# Substitutions in a minibinder against an ASCH domain protein

A protein surface that mixes exposed hydrocarbon with carboxylate groups poses a double problem. A binder has to shield the greasy side chains from water while leaving the neighbouring charges either solvated or suitably paired. The target here, an ASCH domain-containing protein from Bacteroidota, presented such a site, with leucines and a tryptophan lying among aspartates and glutamates.

Target sequence: MGKIQSSIKQLWNAFINDHPEYRDKNIPPSFYFCDNEKDANTCAHLVLKRIKQATATSLWWFETHKESLPEINDLNIVTDWDGNAVAVIKTTQIDLVLFNQVTLEFAKIEGEGDGSLAYWKKVHRAFYTREMQNSPDSFDEEMLIVCEQFITLYP

Starting binder, 92 residues long: SPEYARFQKIFREFMAYLRGSGLNYKELAKEAYHFLYEASKQIRALLNERDARAEASGSQGDFEAAEAFREEMVGAYTGQIARAPEFLDARR

Computed backbone of the complex, before any changes:
Amino acid sequence: MGKIQSSIKQLWNAFINDHPEYRDKNIPPSFYFCDNEKDANTCAHLVLKRIKQATATSLWWFETHKESLPEINDLNIVTDWDGNAVAVIKTTQIDLVLFNQVTLEFAKIEGEGDGSLAYWKKVHRAFYTREMQNSPDSFDEEMLIVCEQFITLYP
Amino acid sequence: SPEYARFQKIFREFMAYLRGSGLNYKELAKEAYHFLYEASKQIRALLNERDARAEASGSQGDFEAAEAFREEMVGAYTGQIARAPEFLDARR
């Protein structure tokens, strides 16, 4: 068992000791945010601090990777870039939103940078563009975004 | 517009299909979100075509028509986007 899987198992076991109502659940999926080490580690830290309470994944990503959309009450483990477990989160709200109709309120809940909508759009436009660059699809101001809100349950 | 009426009909027929399908919740969600994804691509292509036509012509009338079309089509599928989570939550 690798160091990364041990970190995830340790965090989960500590969590279910504090929250025995989850004792019978399987260890949830784990993931890191973003596409680079600096941003992934920054986002993980913001989640730990309960500053970052949302994430925005393109519907394109779920379709392309054949992944199921998140559901309310889903649990996930956030990791840093290297896969070290950082936090247990629970999904509380899911909205499908056009990129150009994302609100300042959502940008504040996502809590990245200065919390402004302008910063949010700049960062996410760049991210989705990079995400699609090797595909037949391209970023569009009116593409569908899965806007997920969550709470940090642990630590 | 004829495109608006067509997409409204397609959305209604798809929702009727889901209601009558007997699919379990996970299968319903997969079908609904896949449909919304595919519909959004078609609508965005139509919006981009109208914008490109207005840009090429430079006509104020064409810009106004493209904006009116955008408002109509975005309204149509934004309404359906909002209803899909509510429909699925009701079926949970």

Every complex described here was a computer model, and every outcome was a prediction drawn from those models rather than a measurement.

The starting binder met the target mainly through its second and third helices. On helix 2, Tyr33 lay against the target's Leu69 and Leu96, Tyr37 covered the target's Leu59, Trp60 and Glu63, and His34 formed a hydrogen bond to that glutamate. From helix 3, Tyr77 and Ile81 reached leucines on the target's strands. The binder's Lys41, Arg44, Arg70 and Arg92 made salt bridges. Each trial applied one or more substitutions to the running best, which at first was this starting design.

Trial 1. Ser40Val+Lys41Asn+Tyr77Phe was predicted to diminish binding, and the starting design stayed in place. In that design, Ser40 sat against the target's Leu144, Lys41 paired with the target's Asp137, and Tyr77 touched the target's Leu98 and Leu144. The variant could not be placed reliably on the target, so its contacts were unknown. Crowding by the branched valine, loss of the lysine's charge or removal of the tyrosine hydroxyl could each have contributed.

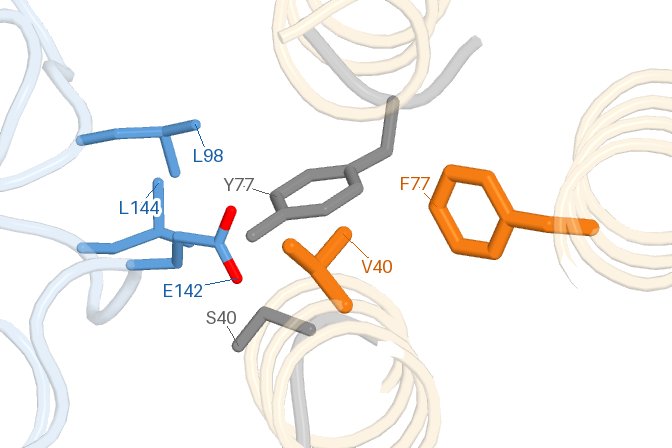
Tyr77Phe and Ser40Val are laid onto the earlier pose, with old side chains in gray, new ones in orange, and target Leu98, Glu142 and Leu144 in blue. Throughout, dashed lines are the polar contacts of just the one model drawn; only those that persist from model to model count as bonds in the text.

Trial 2. Ile81Val ranked worse than the running best. The isoleucine, on binder helix 3, had spanned the target's Leu96 and Leu144, whereas the valine variant had no dependable placement. Valine keeps the branching of isoleucine but is a carbon shorter, so it may have lacked the reach to cover these leucines.

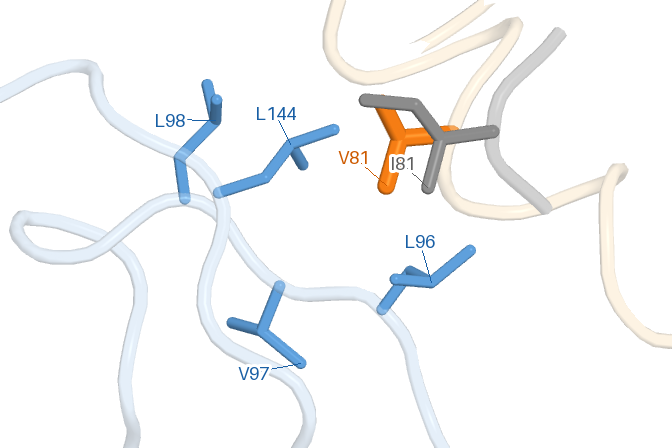
Ile81Val is shown with target Leu96, Val97, Leu98 and Leu144.

Trial 3. With Tyr33Glu+Tyr37His+Asn48Gln, the modelled interface deteriorated. The two binder tyrosines had together covered the target's Leu59, Trp60, Leu69 and Leu96, while Asn48 only grazed the target's Asp140. The new complex was too uncertain to read. Placing a carboxylate and a smaller, more polar ring against hydrocarbon was a plausible cost, although no substitution could be blamed individually.

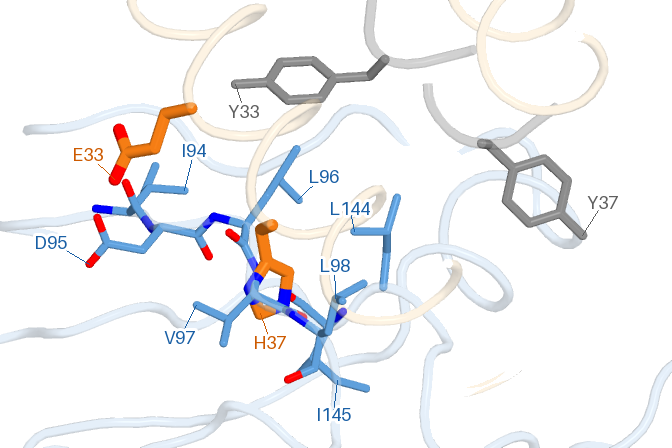
Tyr37His and Tyr33Glu are superimposed on the earlier pose, with target residues including Ile94, Leu96, Leu98 and Leu144.

Trial 4. Ser40Gln was predicted to destabilize the complex. The small serine on binder helix 2 had fitted against the target's Leu144, and with glutamine there the model settled on no clear arrangement. The longer polar side chain probably found too little room beside the leucine.

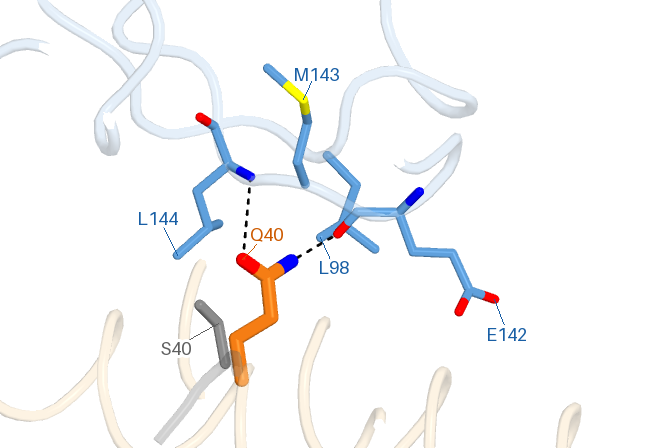
Ser40Gln appears beside target Leu98, Glu142, Met143 and Leu144.

Trial 5. Ser40Ile also ranked worse, and its position on the target was unresolved. A hydrophobic residue might seem a natural replacement for a serine touching the target's Leu144. Yet polar glutamine and nonpolar isoleucine had now each fared poorly alone, as had valine in combination. All are larger than serine, which suggested that size was the constraint.

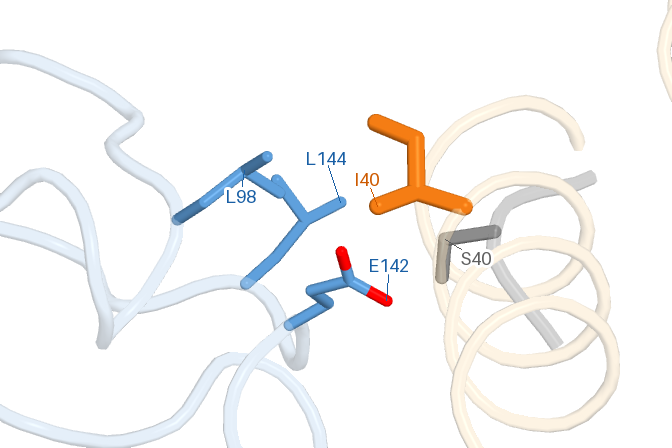
Ser40Ile is overlaid on the earlier pose near target Leu98, Glu142 and Leu144.

Trial 6. Lys26Arg+Leu36Ala+Arg70Lys diminished predicted binding. Lys26 had only brushed the target's Glu71, and Leu36 the target's Leu96 and Leu144, but Arg70 had formed a salt bridge with the target's Glu142. No trustworthy geometry emerged for the variant. Lysine keeps arginine's charge with less reach and fewer hydrogen-bond donors, and alanine removes hydrophobic bulk, but the effects of the three substitutions could not be separated.

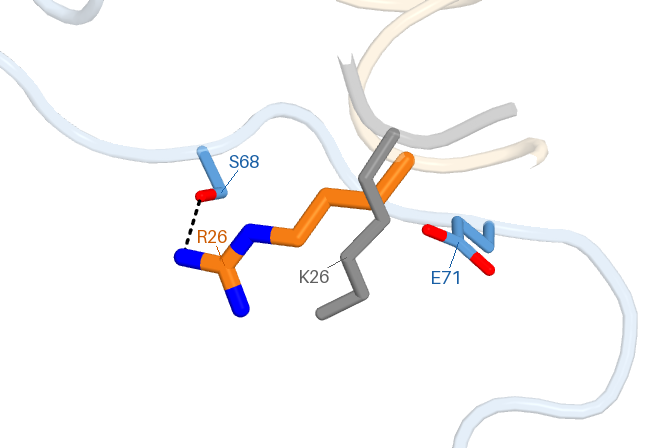
Lys26Arg is drawn with target Ser68 and Glu71.

Trial 7. Arg70Tyr made the modelled interface deteriorate, leaving the starting design as the running best. Neutral tyrosine could not reproduce the salt bridge from binder helix 3 to the target's Glu142, and the variant lacked a well-defined binding mode. Since this substitution came alone, it gave more direct grounds to infer that the charge pair was useful.

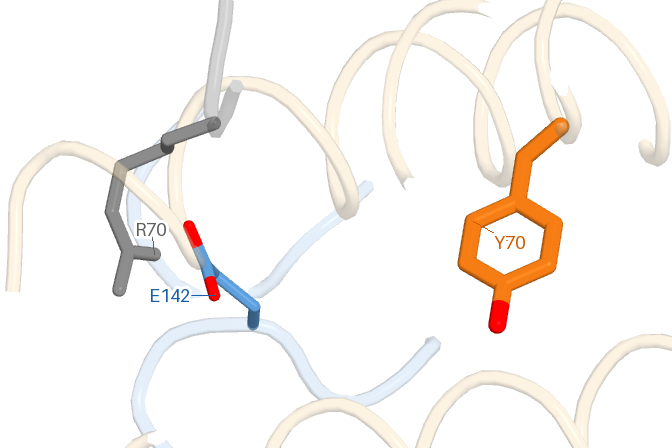
Arg70Tyr is laid onto the earlier pose beside target Glu142.

Trial 8. Asn48Arg was predicted to boost binding greatly, and the variant became the running best. Where asparagine on binder helix 2 had scarcely reached the target's Asp140, arginine formed a salt bridge with it. Elsewhere, the binder's Thr78 came against the target's Leu98, and its Ile81 lost touch with the target's Leu144. Length and positive charge together probably explained the gain, giving an acidic loop already engaged by the binder's Arg44 another partner one helical turn along.

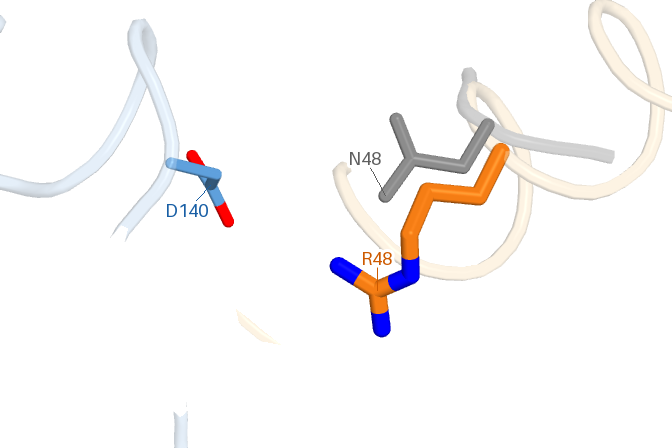
Asn48Arg is shown with target Asp140.

Trial 9. Ala29His+Tyr37Phe+Tyr77Leu ranked far better, and all three were carried forward with Arg48. His29 rested against the target's Leu69, which alanine had hardly reached. Phe37 kept the tyrosine's contacts with the target's Leu59, Trp60 and Glu63, suggesting that the ring sufficed without its hydroxyl. Leu77 touched the target's Leu98 and Leu144 more lightly than tyrosine had. The added packing at binder position 29 was one possible source of the gain, but the trial did not isolate it.

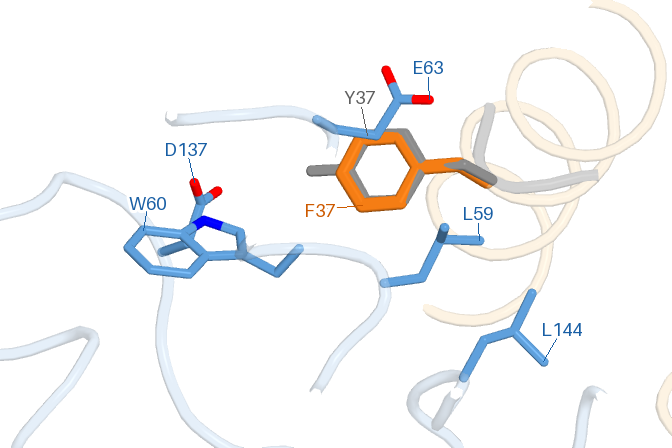
Tyr37Phe appears among target Leu59, Trp60, Glu63, Asp137 and Leu144.

Trial 10. Lys30Leu was predicted to destabilize the complex severely and was dropped. Both side chains, on binder helix 2, made only glancing contact with the target's Leu69. The binder nevertheless shifted, separating its Leu36 from the target's Leu96 and its Thr78 from the target's Leu98. Local contacts did not explain this movement, though losing a positive charge near an acidic surface may have played a part.

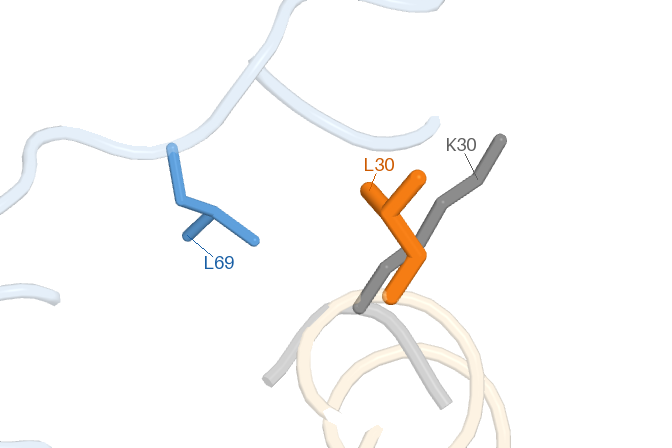
Lys30Leu is drawn next to target Leu69.

Trial 11. With Pro85Lys, the modelled interface improved, giving a new running best. Proline on binder helix 3 had made no consistent contact, whereas lysine formed a salt bridge with the target's Asp95 and a hydrogen bond to the backbone of the target's Ile94. The binder's His29 also gained packing and a hydrogen bond with the target's Glu71, and its Tyr33 reached the target's Val146. In exchange, binder Lys26 parted from target Glu71, and binder Thr78 from target Leu98. The new polar attachment to the target's strand probably drove the gain, and removing a proline may also have suited the helix.

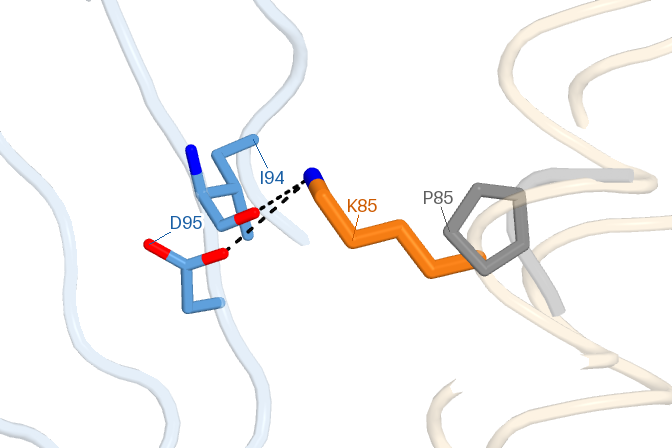
Pro85Lys is shown beside target Ile94 and Asp95.

Trial 12. Ile81Trp sharply diminished predicted binding and was not kept. Tryptophan still lay against the target's Leu96, but the binder's Tyr33 lost that leucine, and its His29 lost the target's Glu71. The bulky indole seemed to disturb the surrounding fit. As the smaller valine had also ranked worse, the position appeared to favor a side chain of about isoleucine's size.

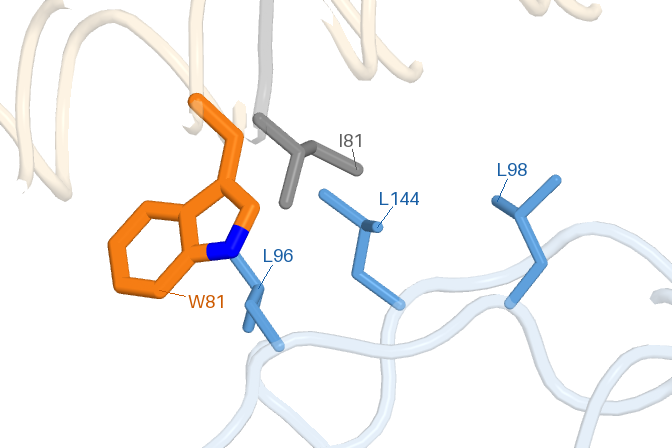
Ile81Trp appears with target Leu96, Leu98 and Leu144.

Trial 13. Tyr33Leu+Arg44Lys+Lys85Asn ranked far worse than the running best. Leu33 kept the target's Leu69 and Leu96 and picked up its Ile94, but gave up its Leu59 and Val146. Lys44 made no lasting contact, where arginine had lain along the target's Asp140, Glu142 and Met143 and paired with the aspartate. Asn85 merely skimmed the target's Asp95 and Leu96, without the lysine's salt bridge or backbone hydrogen bond. The binder also slid, moving its Tyr25 from target Glu71 to Ile72 and its His29 over to target Ile94. Any of these changes could have contributed, and the comparison at position 44 illustrated that conserving charge need not conserve contacts.

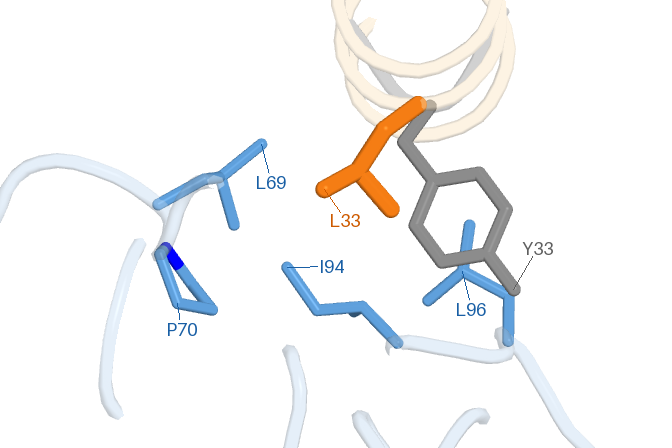
Tyr33Leu is shown with the old binder laid onto the new pose, near target Leu69, Pro70, Ile94 and Leu96.

Trial 14. With His29Val+His34Tyr+Leu77Arg, the modelled interface deteriorated greatly, and the running best was retained. Val29 lost the target's Glu71 and only grazed its Leu69. Tyr34 lay against the target's Leu59 and Glu63 but lacked the histidine's hydrogen bond. Arg77 contacted the target's Leu98 and formed a salt bridge with its Glu142, while binder Lys26 paired again with target Glu71. Meanwhile, binder Tyr25 left that glutamate, Ile81 traded target Leu96 for Leu98, and Lys85 lost its hydrogen bond to the target's backbone. The added salt bridges apparently did not offset the wider disruption, whose source remained unclear.

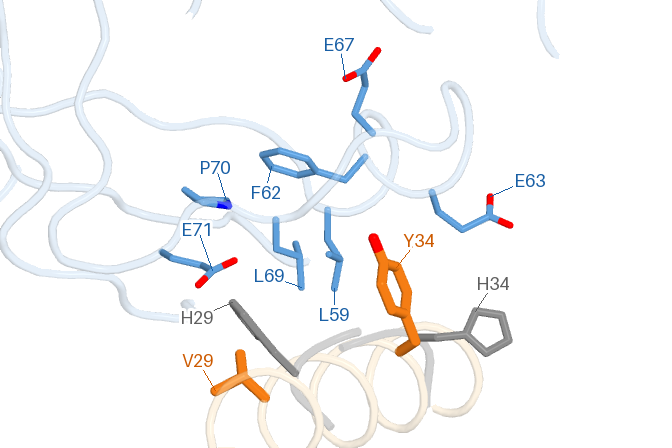
His34Tyr and His29Val are drawn with target residues including Leu59, Glu63, Leu69 and Glu71.

Trial 15. His29Met left predicted binding about the same, so histidine stayed. Methionine retained the target's Leu69 and reached its Ile94, while giving up both packing and hydrogen bonding with its Glu71. The new hydrophobic contact may have balanced that loss, or the hydrogen bond may have contributed little in the first place.

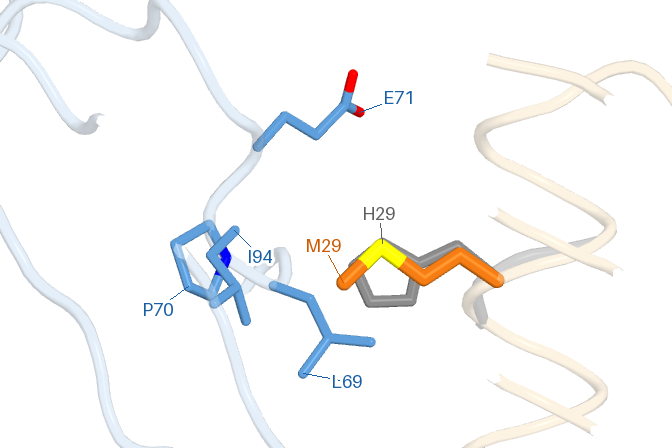
His29Met appears with target Leu69, Pro70, Glu71 and Ile94.

Trial 16. Leu47Ile ranked about level with the running best and was not adopted. Both isomers, on binder helix 2, made only marginal contact with the target's Glu142, so moving the branch point presumably altered little at the interface.

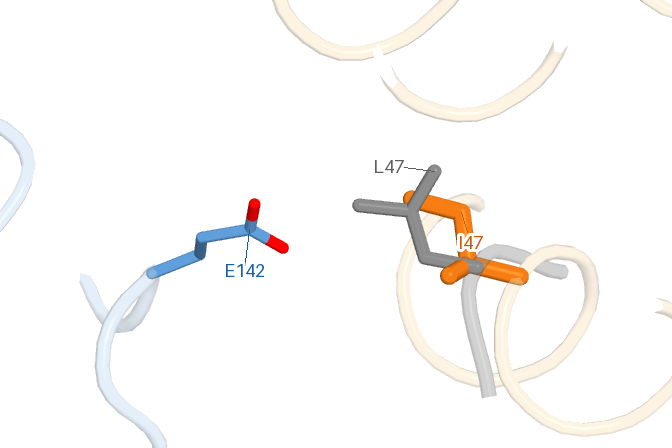
Leu47Ile is shown near target Glu142.

The overall best was the design from trial 11, which carried Ala29His+Tyr37Phe+Asn48Arg+Tyr77Leu+Pro85Lys. It ranked far better than the start, and its interface was predicted with confidence.

Final binder sequence: SPEYARFQKIFREFMAYLRGSGLNYKELHKEAYHFLFEASKQIRALLRERDARAEASGSQGDFEAAEAFREEMVGALTGQIARAKEFLDARR

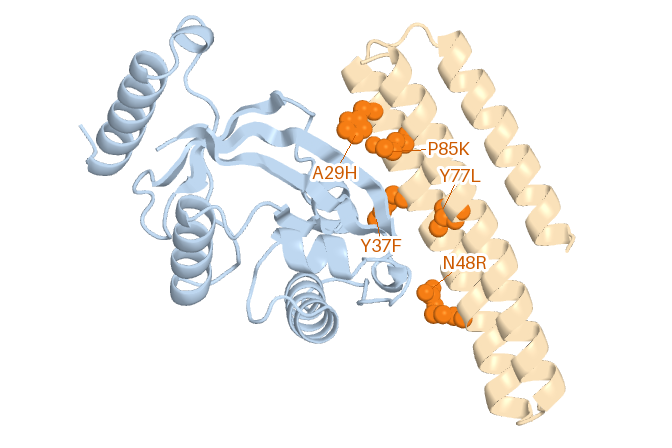
The whole final complex is shown with the target in pale blue, the binder in pale orange, and side chains that differ from the start as orange spheres.

Against this target, the predictions favored a closely fitted hydrophobic centre. Aromatic rings at binder positions 33 and 37 covered the target's Leu59, Trp60, Leu69, Leu96 and Val146, with phenylalanine sufficient at 37. The binder's Leu36 and Ile81 met the target's Leu96, its Val74 met the target's Leu98, and a small serine at 40 fitted against the target's Leu144.

Around that centre, they favored long, positively charged side chains within reach of the target's acids: arginines at binder positions 44 and 48 for Asp140, arginine at 70 for Glu142, and lysine at 85 for Asp95 and the adjacent backbone. The binder's His34 supplied a hydrogen bond to the target's Glu63, and position 29 accepted either histidine or methionine against the target's Leu69.

The predictions argued against enlarging binder position 40, making 81 smaller or much larger, and replacing the basic residues at 30 or 70 with uncharged hydrophobic ones. More tentatively, because these changes came only in combinations, they also disfavored giving up the large rings at 33 and 37 or shortening the side chains at 44 and 85.